The target is UDP-glucuronic acid decarboxylase 1, the enzyme that converts UDP-glucuronic acid into UDP-xylose; the sequence used here may be only one domain of it.

Target sequence: MSTPTRVLVTGGAGFVGSHLVARLMEQGCQVTVLDNLFTGRLENIKQFLDNPRFKFIQADVIDPIDIPVDKIFHLACPASPPAYMKDPVHTLETCVTGTHNMLKLAQKYNARMLYTSTSEVYGDPLEHPQSEKYWGHVNCRGIRSCYDEGKRAAETLCFEYGRKGVWIRTARLFNTYGPNMDPKDGRVVSNFIMQALQGQDLTIYGTGDQTRSFTYVSDTVAGLLALIDSNIKGACNIGNPHEFTIKQFAELVQQRVNQNVKIIYMEKAADDPRQRKPDITKAMRKLGWEPKVMLEQGLDPTIAYFRTYVDKK

The site is a helix, a strand and the loops around them. The helix offers Leu42, Glu43, Lys46 and Leu49, and the strand runs from Phe54 to Gln58. The loops add Asp50, Asn51 and Pro52 on one side and Ala59, Asp60, Ile62, Asp63 and Ile65 on the other. Greasy patches therefore sit close to charges of both signs.

The binder is a 69-residue miniprotein, and it is the first baseline.

Starting binder sequence: MKRKKATVKELKVEDIEEVLKFLIKYMESKGLDELEVRIEFDGKWKAYEVEYSKSPRGRPILIFERVKD

Predicted structure:
């Protein structure tokens, strides 16, 4: 095909989105980014502004937009607790109304759409690891409800449009890290690295025995690219199943960045689950996808990125 | 419906996001729907086409794309 594939990336100025944009540009696609820059940073995509195959639209996904597309990667949503708690109603509207607008766009142009959901749809899970068959254990009236319930409702919208014949794929992303993370993101990876770089003690909420999987951004993007063109119609976990406790991660950051800081413990946040680990059997078998970058390998470029950010200030 | 276009606005910037805020305010104040802007990054001038409109809810929409100089 001599005509470039027309791709829309909502949230493309964000962390994961900017890496996805880079891969799509390398593939020769015509790429449009839609971002309201609430958490997205134009700095993450400024390198592409020179390219005539690249277009940037500053807009809120809650407002409908009509552009011809062949594929939609719908990533737009505030994804960190500090970000989505600033305006919980807008967060919920972004998840629900924004996703609905993208589904209508996909339907209009017969485009392939991928929606980025979250491991937080599993809530405080009663199963370990979490498979896509698990319905979730979610507090609908908790601190994180605007995000957790918004993402769950958006998945339902995606499911119902899929039943109407829209090509829709749903990725449940587990904790992703790497360069271009917002240093003020507020999640554990950015918090620990920034605390250590700034000579502050590393803050663990709860006992630190809770576990997380940590997925390097290149693996996440590879998963998104594989999933959108796949025949997987149900949700699909995209993550690295290798487990670390929060305490183990804090110790790793302490050792690599600043051995003079202490690890301190604070009261556990409401609705913060103790265990998260993806069951990636579906991704491995049906996509031929698995994570390739282990935490020890991905952490160094992530620290280097944050160190460069701190030094420029 | 007539689309109002200005031919060139030249900007030297250190922060591209401040350019976007300026463009929204400038285009609103001049009633422009389209603008060609030349922006200097790191000593190099590059031309962009900028389109401005409002969503049905009144929110600004700015479309920003590279044009060949």
């Amino acid at each position: 095909m001599s005509t470039p594939t027309r791709v829309l990336v909502t949230g493309g100025a964000g962390f994961v989105g900017s890496h996805l944009v880079a891969r799509l540009m390398e593939q020769g696609c015509q790429v449009t980014v839609l971002d309201n820059l609430f958490t997205g940073r134009l700095e993450n995509i400024k390198q592409f502004l020179d390219n005539p195959r690249f277009k940037f639209i500053q807009a809120d996904v809650i407002d409908p937009i009509d552009i011809p597309v062949d594929k939609i990667f719908h990533l737009a949503c505030p994804a960190s607790p500090p970000a989505y708690m600033k305006d919980p109603v807008h967060t919920l509207e972004t998840c629900v109304t924004g996703t609905h607008n993208m589904l209508k766009l996909a339907q209009k142009y017969n485009a392939r759409m991928l929606y980025t959901s979250t491991s937080e749809v599993y809530g405080d899970p009663l199963e370990h690891p979490q498979s896509e068959k698990y319905w979730g254990h979610v507090n609908c009236r908790g601190i994180r409800s605007c995000y957790d319930e918004g993402k769950r409702a958006a998945e339902t919208l995606c499911f119902e449009y899929g039943r109407k014949g829209v090509w829709i794929r749903t990725a449940r992303l587990f904790n992703t890290y790497g360069p271009n993370m917002d240093p003020k993101d507020g999640r554990v990876v950015s918090n620990f690295i920034m605390q250590a770089l700034q000579g502050q003690d590393l803050t663990i909420y709860g006992t630190g025995d809770q576990t997380r999987s940590f997925t390097y951004v290149s693996d996440t993007v590879a998963g998104l690219l594989a999933l959108i063109d796949s025949n997987i119609k149900g949700a699909c976990n995209i993550g690295n199943p290798h487990e670390f406790t929060i305490k183990q991660f804090a110790e790793l950051v302490q050792q690599r960045v600043n051995q003079n800081v202490k690890i301190i413990y604070m009261e556990k946040a409401a609705d913060d689950p103790r265990q998260r680990k993806p069951d990636i059997t579906k991704a491995m078998r049906k996509l031929g996808w698995e994570p390739k970058v282990m935490l020890e390998q991905g952490l160094d470029p992530t620290i280097a990125y944050f160190r460069t950010y701190v030094d420029k200030k | 419906m007539k689309r109002k276009k200005a031919t060139v606005k030249e900007l030297k910037v250190e922060d591209i996001e401040e350019v976007l805020k300026f463009l929204i305010k400038y285009m609103e104040s001049k009633g422009l729907d389209e603008l060609e802007v030349r922006i200097e990054f790191d000593g190099k001038w590059k031309a962009y086409e900028v389109e401005y409109s409002k969503s049905p809810r009144g929110r600004p929409i700015l479309i920003f794309e590279r044009v060949k100089d």

Its first helix rests on the target's Leu42, Leu49 and Phe56, while its fourth strand pairs with the target's strand through backbone hydrogen bonds to Phe56 and Gln58. Every pose and every shift in binding described below is computed, not measured in a laboratory.

The first step makes three mutations in the binder: tyrosine 48 to leucine, leucine 62 to phenylalanine and glutamate 65 to isoleucine. Tyr48, on strand 3, packs against the target's Leu49 and hydrogen-bonds to its Asp50. Leu62, on strand 4, pairs backbone to backbone with target Gln58, and Glu65, further along that strand, forms a salt bridge with target Lys55. With these mutations, the binder may well bind the target less avidly, so the baseline stays as it is. The model gives no dependable placement for the new side chains. One plausible reason is that leucine and isoleucine cannot replace the polar contacts to Asp50 and Lys55.

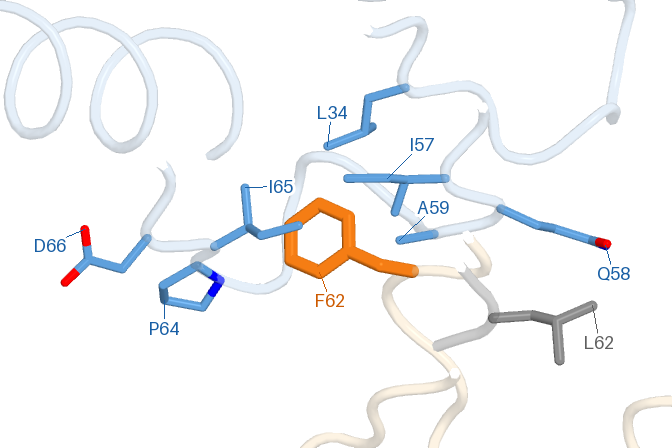
Binder leucine 62 to phenylalanine, laid onto the earlier design's pose near target Ile57, Gln58 and Ala59, has the old side chain in gray, the new one in orange and the target's residues in blue. The close-ups each come from a single predicted structure, whose polar contacts are dashed; only those that persist from model to model count as bonds in the text.

The next step pairs isoleucine 61 to threonine with arginine 66 to asparagine, both on the binder's strand 4. Ile61 packs on the target's Ala59, and Arg66 lies against its Asp50. After these mutations, the predicted affinity for the target is lower, and the baseline is kept. No reliable new contacts can be read from the model. Asparagine carries no charge, so a likely loss is the positive partner for Asp50, though the two mutations cannot be separated.

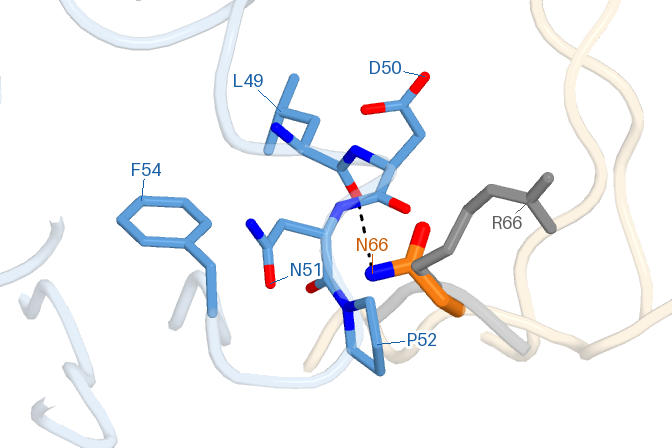
Binder arginine 66 to asparagine is shown beside target Asp50, Asn51 and Pro52.

Now three binder positions change: isoleucine 16 to glutamate, tyrosine 48 to arginine and serine 55 to methionine. Ile16, on helix 1, packs on the target's Leu42 and Leu49. Tyr48 has the contacts already described, and Ser55, on strand 3, sits against target Asp63. Once these mutations are made, the binder is expected to grip the target more loosely than the baseline does, and none of them is carried forward. The new side chains have no trustworthy position. Putting a charged glutamate where an oily side chain faced two leucines probably contributes.

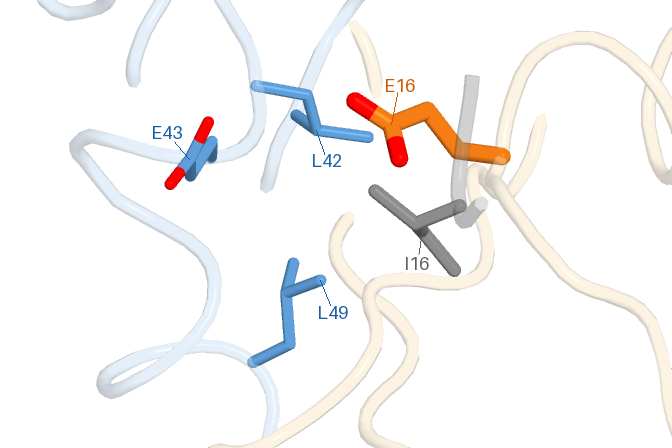
Binder isoleucine 16 to glutamate is laid onto the earlier design's pose, facing target Leu42, Glu43 and Leu49.

This step is a single mutation, lysine 46 to arginine, on the binder's strand 3. Lys46 of the binder packs on the target's Asp50 and forms a salt bridge with it. With arginine there, the binder may well bind the target more avidly, and this variant becomes the baseline. Arg46 keeps both contacts with Asp50. Elsewhere, the binder's Asp42 gains a salt bridge with the target's Lys46, and the binder's Phe64 now packs on target Phe56. Arginine keeps the positive charge and is larger, which may suit this acidic spot.

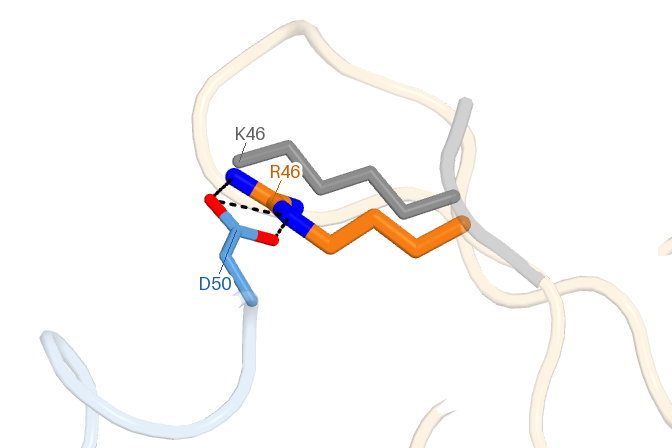
Binder lysine 46 to arginine is shown next to target Asp50.

Next comes glutamate 17 to tyrosine, on the binder's helix 1. Glu17 packs on the target's Leu42 and its side chain hydrogen-bonds to that residue's backbone. After this mutation, the predicted affinity for the target is far lower, and the baseline keeps its glutamate. The model does not settle on a pose for Tyr17. A ring this bulky may simply not fit where glutamate did.

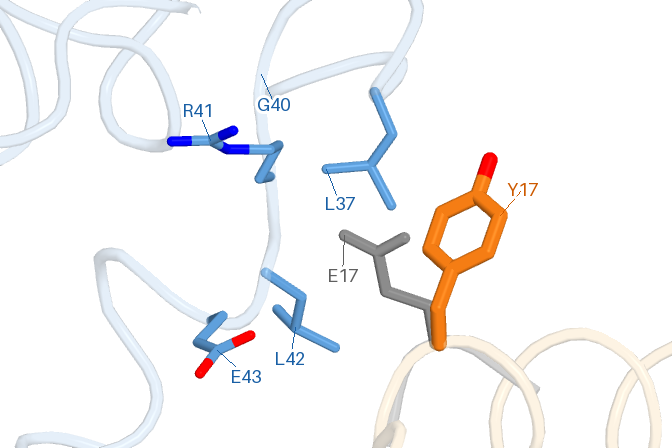
Binder glutamate 17 to tyrosine is shown among target Gly40, Arg41, Leu42 and Glu43.

The following step joins serine 55 to leucine and leucine 62 to glutamate. In the current baseline, the binder's Ser55 hydrogen-bonds to the target's Asp63 as well as packing on it, and Leu62 still pairs with Gln58 through its backbone. Once both mutations are made, the binder is predicted to grip the target far more loosely than the baseline does, so neither is kept. Where the new side chains would sit remains unclear. Leucine cannot hydrogen-bond to Asp63 through its side chain, which may be part of the cost.

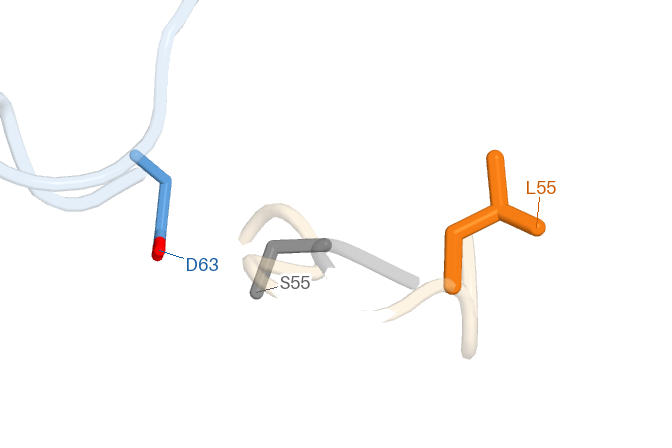
Binder serine 55 to leucine is laid onto the earlier design's pose beside target Asp63.

Three binder mutations follow: phenylalanine 41 to leucine, aspartate 42 to asparagine and arginine 46 to leucine. Phe41, on strand 2, packs on the target's Lys46 and Leu49. Asp42, in a loop, forms a salt bridge with that same lysine, and Arg46 holds target Asp50. With all three, the binder may well bind the target far less avidly, and the baseline is unchanged. The altered residues have no firm modelled contacts. Two charged partners disappear together, a reasonable explanation that still leaves each mutation's share unknown.

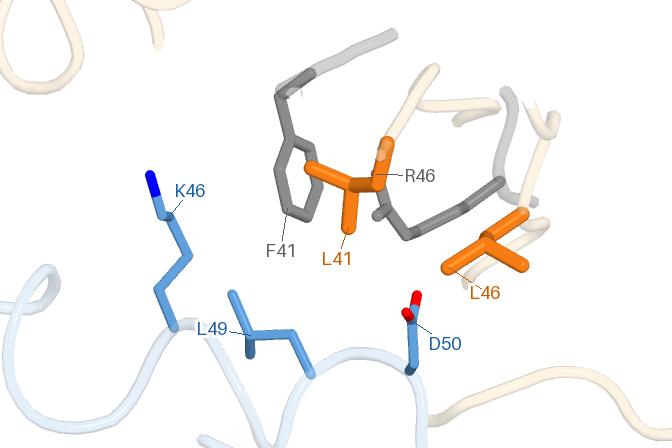
Binder phenylalanine 41 to leucine and arginine 46 to leucine are laid onto the earlier design's pose near target Lys46, Leu49 and Asp50.

The next step changes only glutamate 65 to phenylalanine on the binder's strand 4, where Glu65 packs on the target's Lys55 and forms a salt bridge with it. After this mutation, the predicted affinity for the target is far lower, and the glutamate stays. The model offers no clear view of Phe65's contacts. A large aromatic ring has no polar group to offer Lys55, which probably matters here.

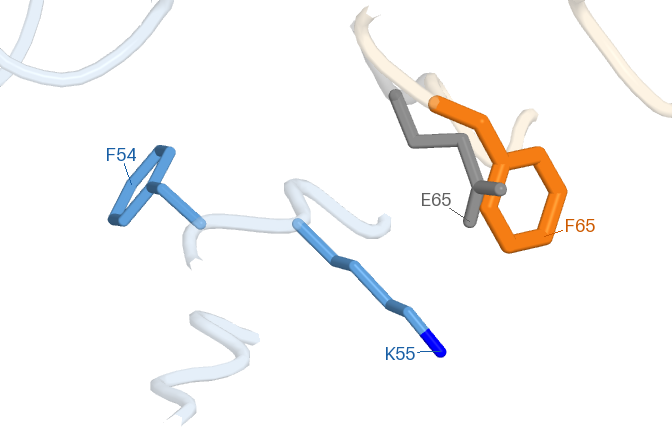
Binder glutamate 65 to phenylalanine is shown next to target Phe54 and Lys55.

This step combines serine 55 to arginine, leucine 62 to methionine and glutamate 65 to leucine in the binder. The old residues touch target Asp63, Gln58 and Lys55 respectively, as before. Once the three are made, the binder is expected to grip the target far more loosely than the baseline does, and all are dropped. Their new contacts cannot be assigned. An arginine might look attractive beside Asp63, but any gain there does not rescue the set; losing the polar group facing Lys55 may weigh against it.

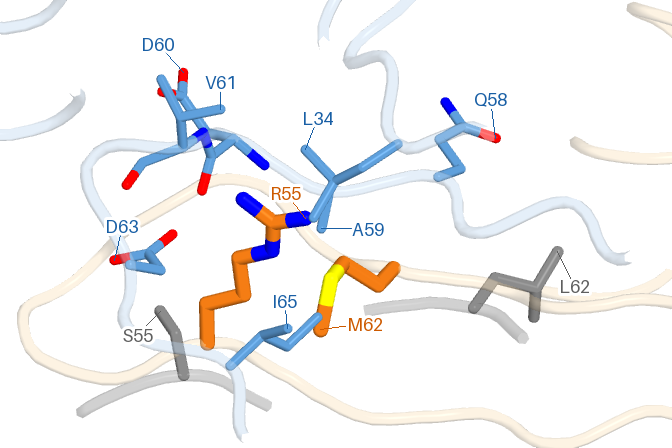
Binder leucine 62 to methionine and serine 55 to arginine are laid onto the earlier design's pose around target Gln58, Ala59 and Asp63.

Here the binder takes isoleucine 16 to aspartate, glutamate 17 to glycine and arginine 66 to methionine. In the baseline, Ile16 packs on the target's Leu42, Glu17 packs on that leucine and hydrogen-bonds to its backbone, and Arg66 forms a salt bridge with Asp50. With these mutations, the binder may well bind the target far less avidly, and the baseline stands. None of the three replacements has a dependable pose. Uncharged methionine cannot form the salt bridge to Asp50, one likely loss among several.

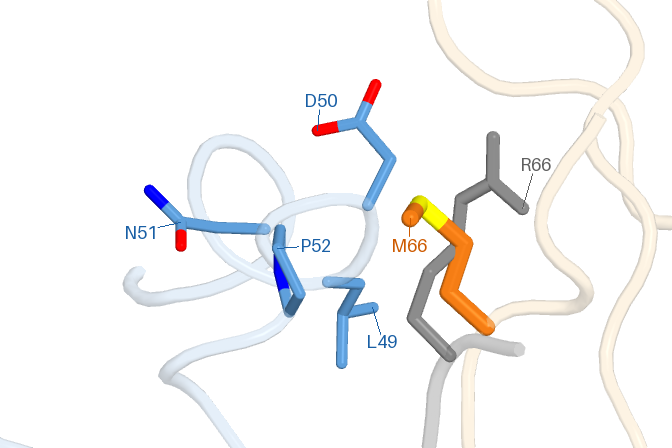
Binder arginine 66 to methionine is shown near target Leu49, Asp50, Asn51 and Pro52.

The step after that is arginine 46 to isoleucine alone, at the binder position that packs on and salt-bridges target Asp50. After this mutation, the predicted affinity for the target is far lower, and Arg46 remains. The model leaves Ile46's contacts unresolved. Because nothing else changes, the drop belongs to this position, and the lost positive charge is the natural suspect.

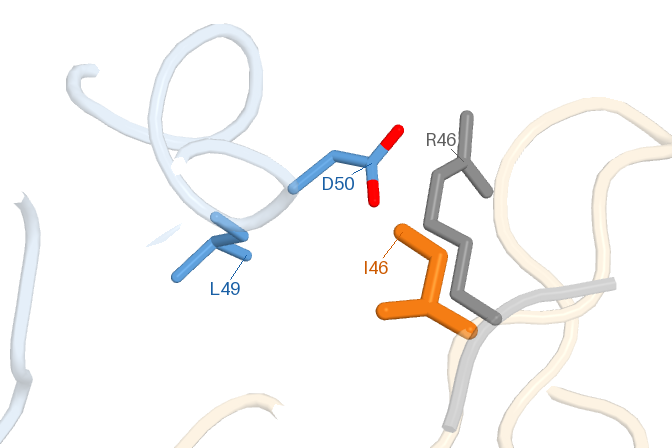
Binder arginine 46 to isoleucine is shown beside target Leu49 and Asp50.

Another single mutation follows, glutamate 65 to glutamine, at the binder residue paired with target Lys55. Once it is made, the binder is predicted to grip the target more tightly than the baseline does, and Gln65 joins the baseline. The salt bridge is gone, but Gln65 still packs on Lys55, and its side chain hydrogen-bonds to the backbone of target Pro52. It seems that this spot needs a polar side chain more than a charged one.

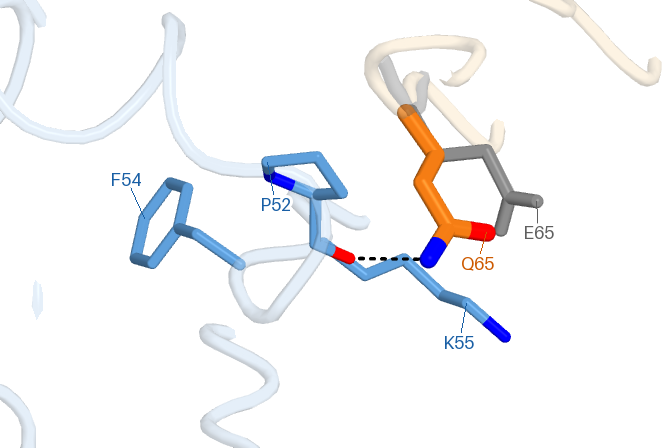
Binder glutamate 65 to glutamine is shown with target Pro52, Phe54 and Lys55.

Now the binder receives isoleucine 24 to methionine, glutamate 36 to lysine and isoleucine 63 to serine. Ile24, on helix 1, makes only marginal contact with the target's Gln58; Glu36, on strand 2, has no lasting contact; Ile63, on strand 4, packs on Lys55 and Ile57. With these mutations, the binder may well bind the target more avidly, and all three are carried forward. Met24 now packs on Gln58, Lys36 still touches nothing steadily, and Ser63 keeps only faint contact with the target's strand. The binder's Phe64 also loses its packing on Phe56. The contacts do not explain the overall gain, and no single mutation can claim it.

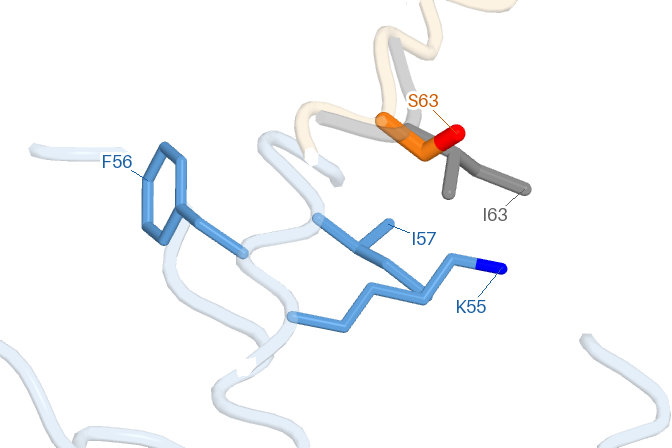
Binder isoleucine 63 to serine is shown against target Lys55, Phe56 and Ile57.

The next step pairs aspartate 15 to serine with glutamate 17 to leucine. The binder's Asp15, in a loop, has no steady contact with the target, while Glu17 packs on Leu42 and hydrogen-bonds to its backbone. After these mutations, the predicted affinity for the target is higher, and both enter the baseline. Leu17 gives up the hydrogen bond but packs on target Leu42, Glu43 and Lys46. Ser15 still touches nothing steadily, and Tyr48 of the binder gains a hydrogen bond to the backbone of target Leu49. A mid-sized nonpolar side chain plausibly suits Leu42, though the pair was tested together.

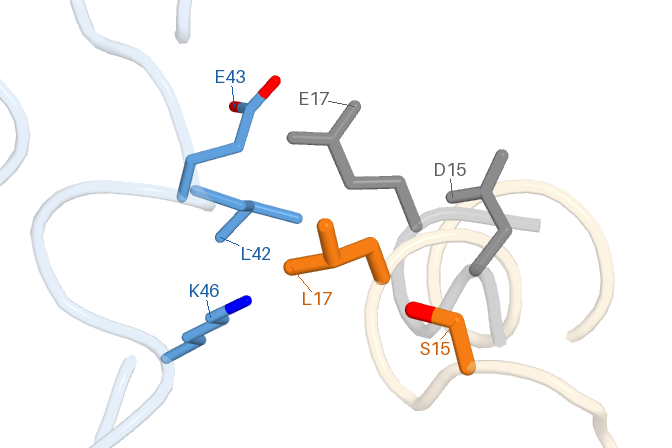
Binder glutamate 17 to leucine and aspartate 15 to serine are shown near target Leu42, Glu43 and Lys46, with the old binder laid onto the new pose.

This step changes isoleucine 16 to proline, on the binder's helix 1, where Ile16 packs on the target's Leu49. Once it is made, the binder is expected to grip the target more loosely than the baseline does, so isoleucine stays. Pro16 packs on Leu42 instead, and Tyr48 loses its hydrogen bond to the backbone of Leu49. Proline's smaller side chain may fill the space by Leu49 less well.

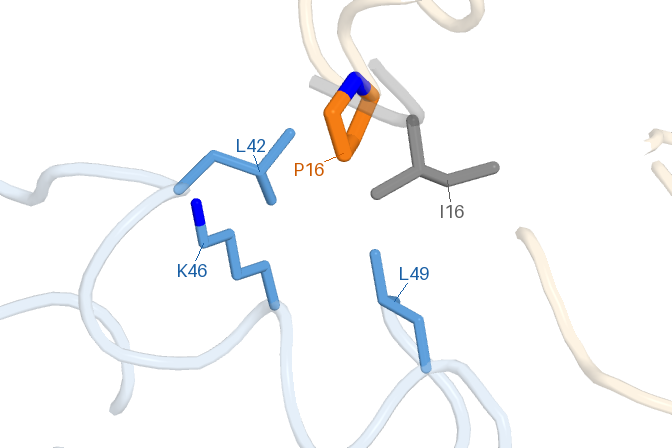
Binder isoleucine 16 to proline is shown with target Leu42, Lys46 and Leu49.

The mutation here is alanine 6 to glycine, in a binder loop with no steady contact with the target. With it, the binder may well bind the target about as before, and the baseline keeps its alanine. Gly6 touches nothing on the target either, which fits the absence of a clear effect.

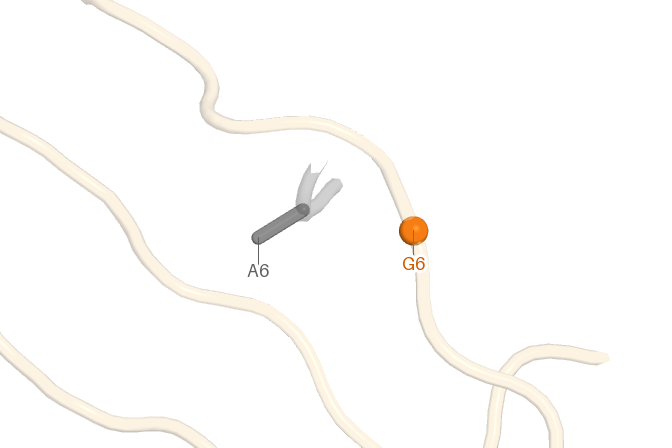
Binder alanine 6 to glycine is shown with the old binder laid onto the new pose, where no target residue lies close enough to be drawn.

The best design is therefore the baseline that carries Ser15, Leu17, Met24, Lys36, Arg46, Ser63 and Gln65, and its predicted binding is far stronger than that of the starting binder.

Final binder sequence: MKRKKATVKELKVESILEVLKFLMKYMESKGLDELKVRIEFDGKWRAYEVEYSKSPRGRPILSFQRVKD

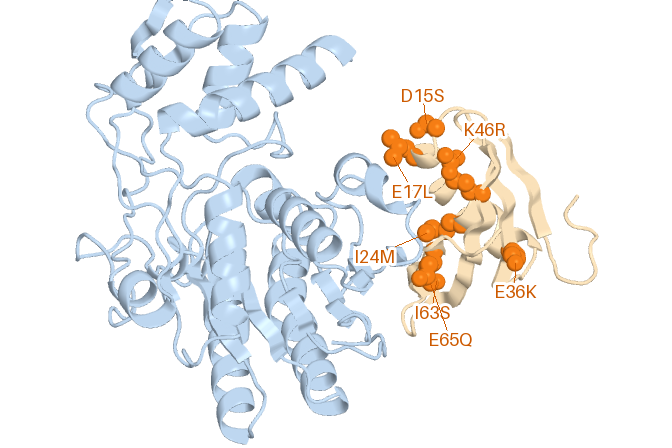
The whole final complex has the target in pale blue, the binder in pale orange and the side chains that differ from the start as orange spheres.

Taken together, the predictions favor a binder that matches each part of this site in kind. Against the target's Leu42 and Leu49, helix 1 does best with nonpolar side chains: isoleucine at 16, where proline alone does worse and acidic residues fail in combination, and leucine at 17, where tyrosine alone does much worse. Near Asp50, position 46 wants a positive charge, arginine ahead of lysine, with isoleucine a costly choice; Arg66 appears to help in the same way, though it was only changed alongside other residues. Beside Lys55 and Pro52, position 65 favors polar glutamine over glutamate and disfavors phenylalanine. Ser55 opposite Asp63, and Leu62, whose backbone pairs with Gln58, are best left alone, with some doubt, since their replacements were never tested singly.